# Designing a minibinder against ribonuclease VapC

The target is ribonuclease VapC from Pseudomonadota.

Target sequence: MFYLDTSFVTPLLLTEPSSTDVEAYLGQLPAGSLYISHWTALELASVVAREVRMKRLSVVHANTVLVEFDSLVTDSLNVLMPTIGDFGLAREYVEHFAAGLRGGDALHLAIAANHGARKILTLDAGFIAAGNQLKLPVTRGIKP

Starting binder: SERRRRLERELARLQARLRELRRQYAEARRRRAERGDGSDDELDAEIRYLHQMKMRTQFKINRVSRQLM

Folding the sequences together gives this model.
Amino acid sequence: MFYLDTSFVTPLLLTEPSSTDVEAYLGQLPAGSLYISHWTALELASVVAREVRMKRLSVVHANTVLVEFDSLVTDSLNVLMPTIGDFGLAREYVEHFAAGLRGGDALHLAIAANHGARKILTLDAGFIAAGNQLKLPVTRGIKP
Amino acid sequence: SERRRRLERELARLQARLRELRRQYAEARRRRAERGDGSDDELDAEIRYLHQMKMRTQFKINRVSRQLM
């Protein structure tokens, strides 16, 4: 199981410098091994909404991106449901104050940990640093 | 423009490819279900291959779609 946070999914849907490398990395992983959560799906929609508010994406194109995301989920991703236990563990992660985790990042880590993820893929350096302090299997997976 | 028309043709080709892969994947999954829990290495390999190809084709569609935006 490879759990993807929102930063690792976004390049599949919006053009970013990392898009080609993320696509290549994920395309080589075993079929059925890719996981996100409903928290990922909500954050992805928030990313798209922000692009519209910042006038970097039209409403028409935003809707196209979300349809493409839904297709990717249906065809290629497993979606985890966050549980009360996940929120509880996420709070414990936030309470390790030296790690500097934001609540949303802590929720990703908790969902992934409670489901036994072998790797937690993220492009966010702060997320990686915090996950390493918590001894979780975070990795960027691709070169910077 | 000529570039836009080329991208639109590529998008249509990729969408047609994805529809065919979805059909083949669904058929392979139906055949696997008919065999029950018994081992079928060749069919399981076909299902994994079709799943990988669907995913890679979807990535290409999304990339071309963004270039048209």
């Amino acid at each position: 199981m490879f759990y993807l946070d929102t930063s690792f999914v976004t390049p599949l849907l919006l053009t970013e410098p990392s898009s080609t490398d993320v696509e290549a990395y994920l395309g080589q992983l075993p079929a059925g091994s890719l996981y996100i959560s409903h928290w990922t799906a909500l954050e992805l929609a928030s990313v798209v909404a922000r692009e519209v508010r910042m006038k970097r994406l039209s409403v028409v194109h935003a809707n196209t991106v979300l349809v493409e995301f839904d297709s990717l989920v249906t065809d290629s991703l497993n979606v985890l449901m966050p549980t009360i236990g996940d929120f509880g563990l996420a709070r414990e992660y936030v309470e390790h104050f030296a790690a500097g985790l934001r609540g949303g990042d802590a929720l990703h880590l908790a969902i992934a940990a409670n489901h036994g993820a072998r790797k937690i893929l993220t492009l966010d350096a702060g997320f990686i640093a915090a996950g390493n302090q918590l001894k979780l299997p975070v990795t960027r997976g691709i070169k910077p | 423009s000529e570039r836009r028309r080329r991208l639109e043709r590529e998008l249509a080709r990729l969408q047609a490819r994805l529809r065919e892969l979805r059909r083949q994947y669904a058929e392979a999954r139906r055949r696997r279900a008919e065999r029950g829990d018994g081992s079928d290495d060749e069919l399981d390999a076909e299902i994994r291959y079709l799943h990988q190809m669907k995913m890679r084709t979807q990535f290409k569609i999304n990339r071309v779609s963004r270039q048209l935006m």

Every structure and outcome here is a computed prediction, not a laboratory measurement.

## 1. R to W at position 56

The variant with R to W at position 56 is predicted to lose much of its affinity, so the starting design remains the running best. Binder R56, in the second helix, lies against target G27 and hydrogen bonds to its backbone. With W, no reliable binding arrangement emerges. Glycine leaves the backbone exposed, which probably suits a flexible donor better than a rigid ring.

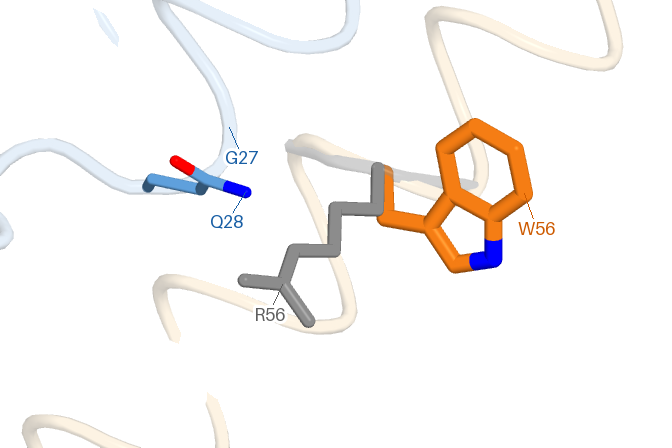
R (gray) to W (orange) at position 56, overlaid on the earlier pose, with target G27 and Q28 (blue). Only one of the repeated predictions is pictured each time, with dashes for its possible hydrogen bonds; a bond that most other predictions lack is treated as absent in the text.

## 2. S to L at position 65

For S to L at position 65, the predicted call is far better. Binder S65, late in the second helix, hydrogen bonds to target E68. L instead rests against target T64 and E68, while binder Q52 and F59 gain contacts elsewhere. Polar side chains have nonpolar parts too, and covering these may be worth more than the lost bond. This design becomes the running best.

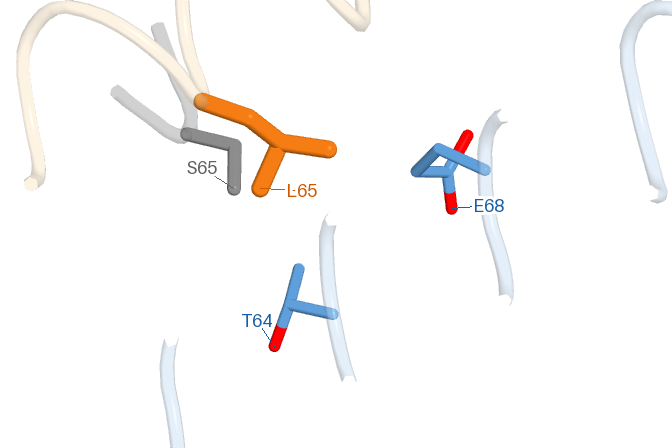
S to L at position 65, with target T64 and E68.

## 3. M to F at position 55 and L to F at position 65

If the binder takes M to F at position 55 and L to F at position 65, it is expected to bind far less strongly. On the second helix, M55 touches target G27, A31 and S76, and L65 covers target T64 and E68. The variant cannot be placed with confidence. Either ring may be too bulky, but this step cannot separate their effects.

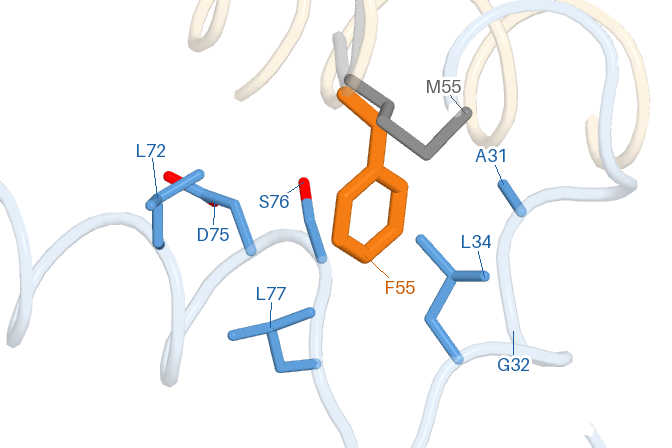
M to F at position 55, overlaid on the earlier pose, with target A31, L34, L72 and S76.

## 4. M to H at position 69

The computed binding call for M to H at position 69 is essentially no change. Binder M69, in the terminal loop, meets target H61, T64 and V65, whereas H reaches only H61. Contacts at a chain end, which is often mobile, may count for little. The running best keeps M.

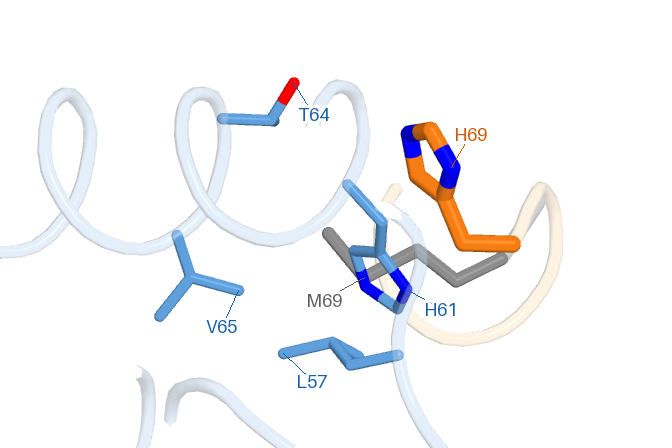
M to H at position 69, with target L57, H61, T64 and V65.

## 5. R to Q at position 66

The variant with R to Q at position 66 is predicted to lose affinity sharply. Binder R66, near the end of the second helix, hydrogen bonds to the backbone of target P11 and L12, lies along L12, L13 and L14, and forms a salt bridge with E23. Q yields no dependable complex, probably because it lacks both the reach and the charge.

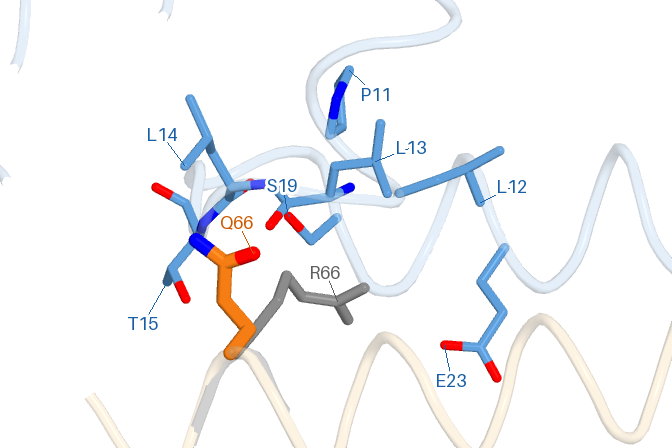
R to Q at position 66, overlaid on the earlier pose, with target P11, L12, L13, L14 and E23.

## 6. R to L at position 66

For R to L at position 66, the modelled call is far worse, and the binder's placement becomes uncertain. L could in principle suit the target's nearby leucines, but it cannot replace the backbone hydrogen bonds or the salt bridge to target E23. Hydrophobicity alone appears insufficient, and R66 stays.

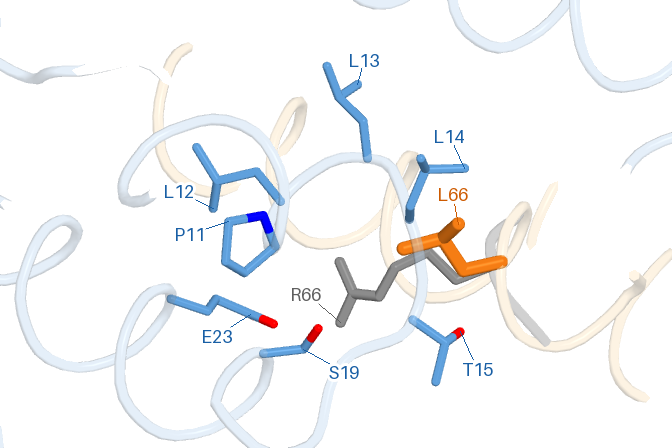
R to L at position 66, overlaid on the earlier pose, with target L12, L13, L14 and E23.

## 7. R to K at position 22 and M to N at position 55

If the binder takes R to K at position 22 and M to N at position 55, it is expected to bind much more weakly. From the first helix, R22 hydrogen bonds to target S71 and pairs with D75, while binder M55 sits against target G27, A31 and S76. No convincing complex forms. K may fall short, or polar N may resist burial, but neither swap is tested alone.

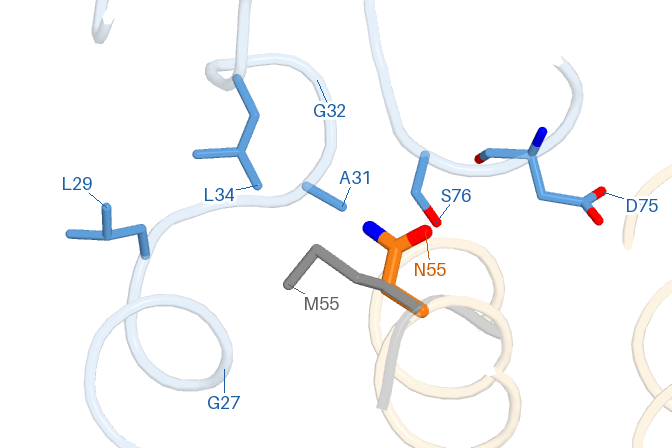
M to N at position 55, overlaid on the earlier pose, with target G27, A31, L34 and S76.

## 8. K to Y at position 54

The predicted binding call for K to Y at position 54 is a large loss. Binder K54, in the second helix, forms a salt bridge with target D75. Y touches and hydrogen bonds to D75 but carries no charge, the likely source of the cost. Binder H51 also loses its bond to the target D75 backbone, and binder M55 leaves target G27.

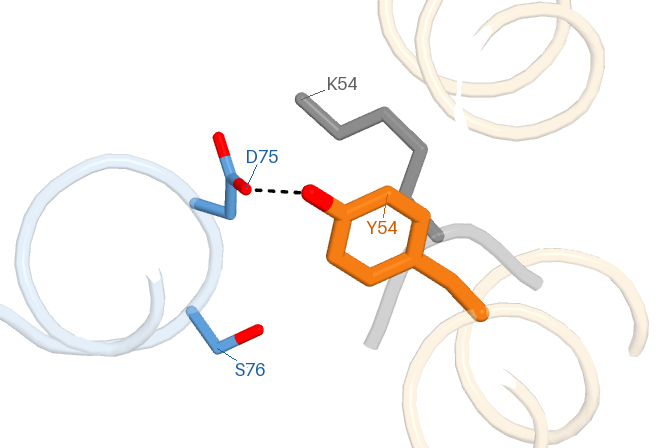
K to Y at position 54, with target D75 and S76.

## 9. F to L at position 59

The variant with F to L at position 59 is predicted to lose a great deal of affinity. Binder F59, on the second helix, nestles among target L12, E23, L26, G27 and L72. With L, the binding geometry is unresolved. A smaller hydrophobic side chain probably cannot fill the space the ring occupies.

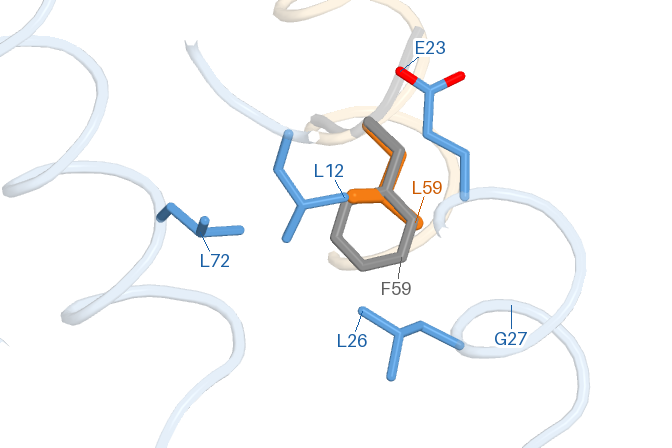
F to L at position 59, with target L12, E23, L26, G27 and L72.

## 10. R to P at position 22

For R to P at position 22, the computed call is far worse, with no trustworthy placement. P cannot reproduce the links from binder R22 to target S71 and D75. It also lacks a backbone NH and may distort the first helix, so lost contacts and a damaged fold are both plausible causes.

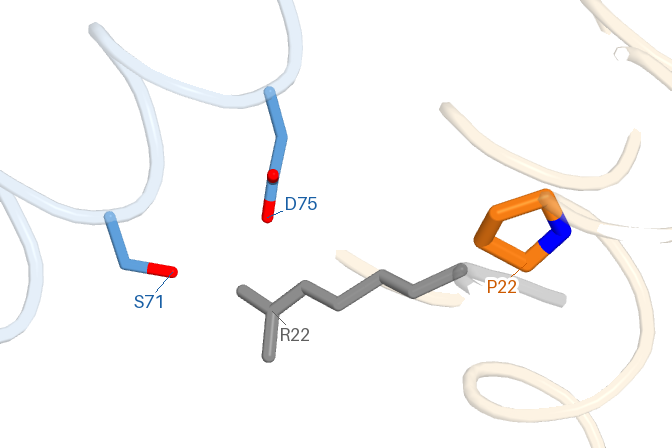
R to P at position 22, with target S71 and D75.

## 11. Q to K at position 52

If the binder takes Q to K at position 52, it is expected to bind far less tightly. From the second helix, Q52 hydrogen bonds to the backbone of target G27, L29 and A31 and leans on P30. K touches A31 but loses that hydrogen bond and the P30 contact. Binder H51, M55 and R56 also shed contacts, although K54 and R66 gain some. This target loop may prefer an amide, which both donates and accepts hydrogen bonds.

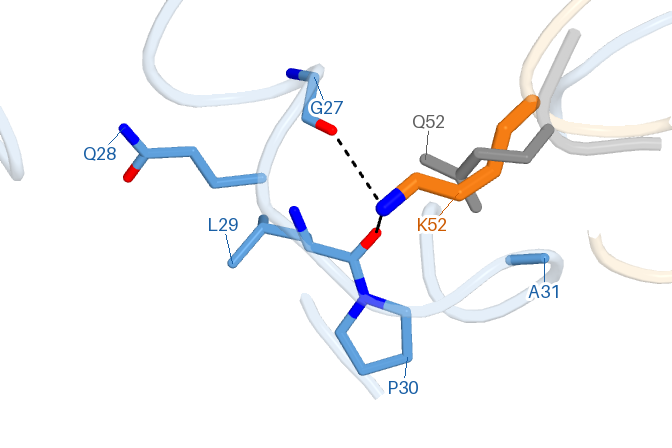
Q to K at position 52, with target G27, L29, P30 and A31.

## 12. N to L at position 62

The modelled binding call for N to L at position 62 is a gain. Binder N62, in the second helix, only grazes target L12, L13, E68 and L72, while L settles against L12, L13 and E68. Closer packing could help, as could leucine's stronger preference for helices. The swap joins L65 in the running best.

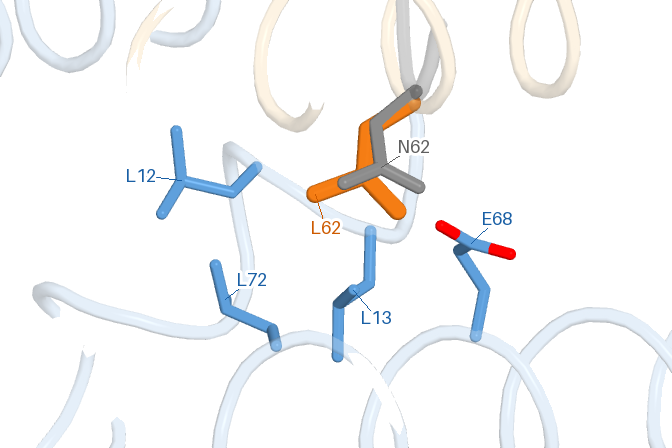
N to L at position 62, with target L12, L13, E68 and L72.

## 13. L to A at position 62

The variant with L to A at position 62 is predicted to roughly keep the affinity of the running best. Yet A only brushes target L12 and E68, so contacts do not explain the result. Both A and L favor helices, suggesting that helix stability matters more here than packing. L62 is retained.

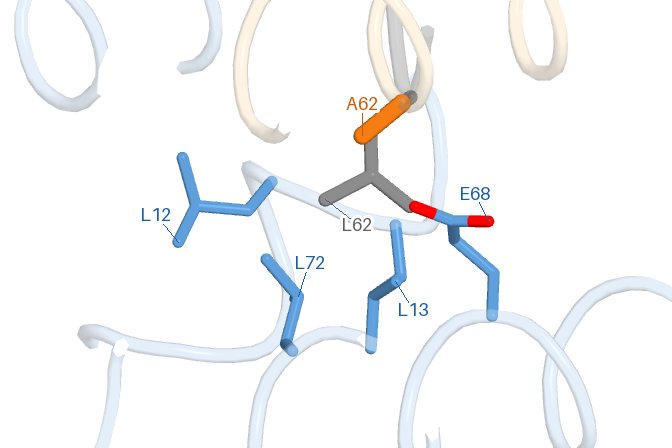
L to A at position 62, with target L12, L13, E68 and L72.

## 14. F to N at position 59

For F to N at position 59, the predicted call is far worse. The ring that covers target L12, L26 and L72 gives way to a small polar amide, and no credible complex results. Together with the earlier swap to L, this suggests that the patch needs a large nonpolar surface.

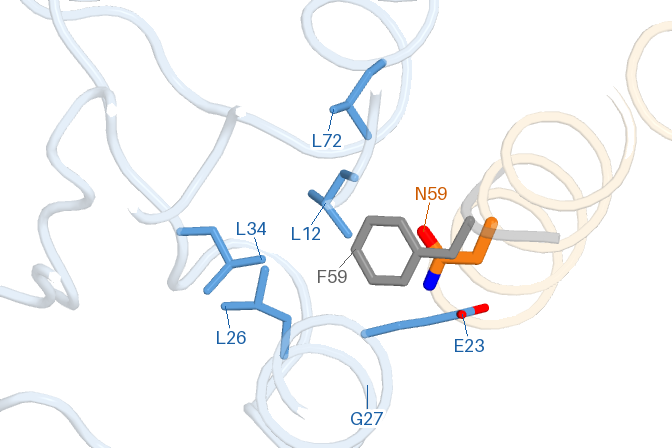
F to N at position 59, with target L12, L26, G27 and L72.

## 15. L to F at position 68

If the binder takes L to F at position 68, it is expected to bind about as strongly. At the end of the second helix, either side chain scarcely reaches target H61, so the ring apparently has little to engage. The running best keeps L.

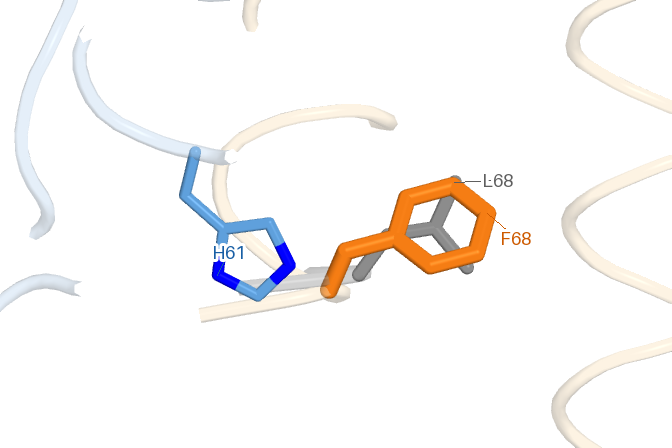
L to F at position 68, with target H61.

## 16. L to V at position 62

The computed binding call for L to V at position 62 is a loss. V keeps contact with target L13 but gives up L12 and E68. Since A is tolerated with even less contact, the likelier cause is valine's branching next to the backbone, which suits helices poorly.

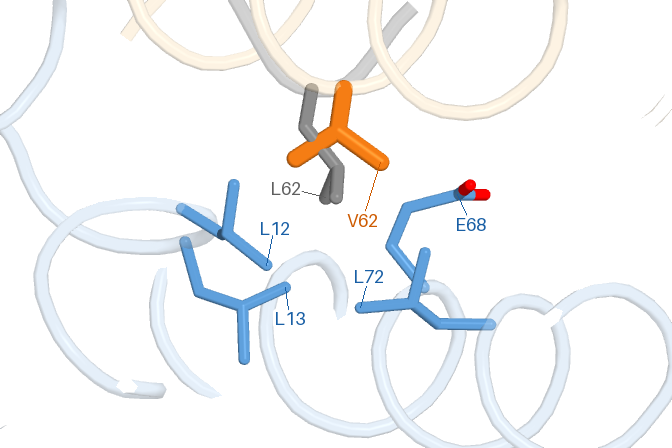
L to V at position 62, with target L12, L13, E68 and L72.

## 17. K to R at position 54 and Q to H at position 58

The variant with K to R at position 54 and Q to H at position 58 is predicted to gain affinity. Binder R54 keeps the salt bridge to target D75 and adds packing and a bond to its backbone. One helical turn along, Q58 hydrogen bonds to target S71, D75 and S76, whereas H bonds to E68 and D75 and lies against S71, L72 and D75. Elsewhere, binder L65 and M69 gain contacts and H51 loses its bond to the target backbone. A closer fit around D75 may explain the gain, though neither swap can be credited alone. Both are carried forward.

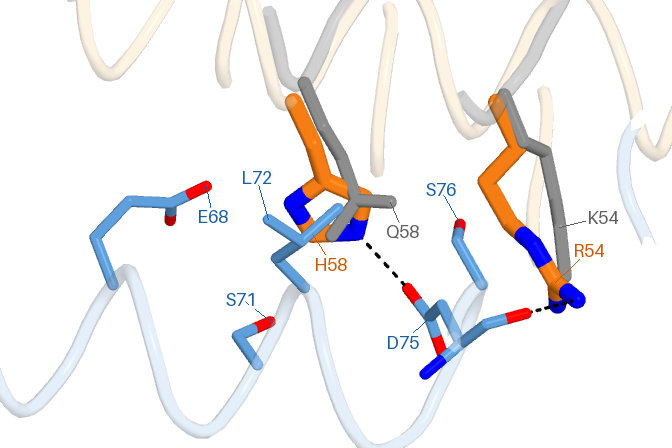
K to R at position 54 and Q to H at position 58, with target E68, S71, L72, D75 and S76.

## What this target wants from a binder

The best design overall carries R54, H58, L62 and L65, and is predicted to bind far better than the starting binder.

Final sequence: SERRRRLERELARLQARLRELRRQYAEARRRRAERGDGSDDELDAEIRYLHQMRMRTHFKILRVLRQLM

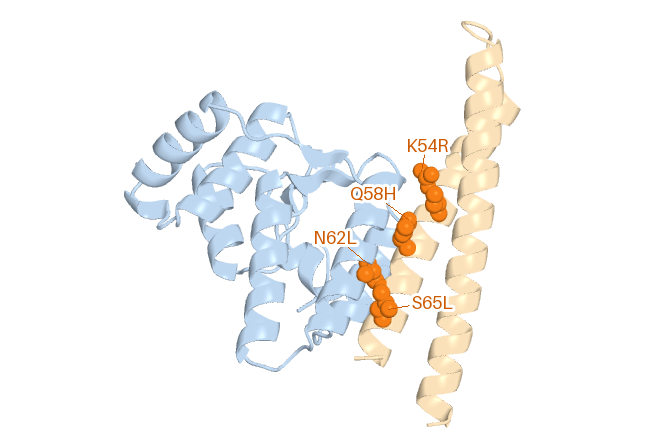
The final complex, with the target pale blue, the binder pale orange and side chains changed from the start as orange spheres.

The predictions favor an interface carried by the binder's second helix, with aromatic F59 on the patch around target L12, L26 and L72, flanked by nonpolar binder M55 and L65. Exposed target backbone is best met by the amide of binder Q52 and by long, flexible R56 and R66, the latter also pairing with target E23. Around target D75, the predictions favor positive charge from binder R22 and R54, with H58 alongside. Binder position 62 appears to want a helix former such as L or A, while positions 68 and 69 tolerate the swaps tried.

The predictions argue against shrinking binder F59, replacing R66, or introducing P at 22, K at 52, Y at 54, W at 56 or V at 62. They also disfavor both paired swaps that replace M55.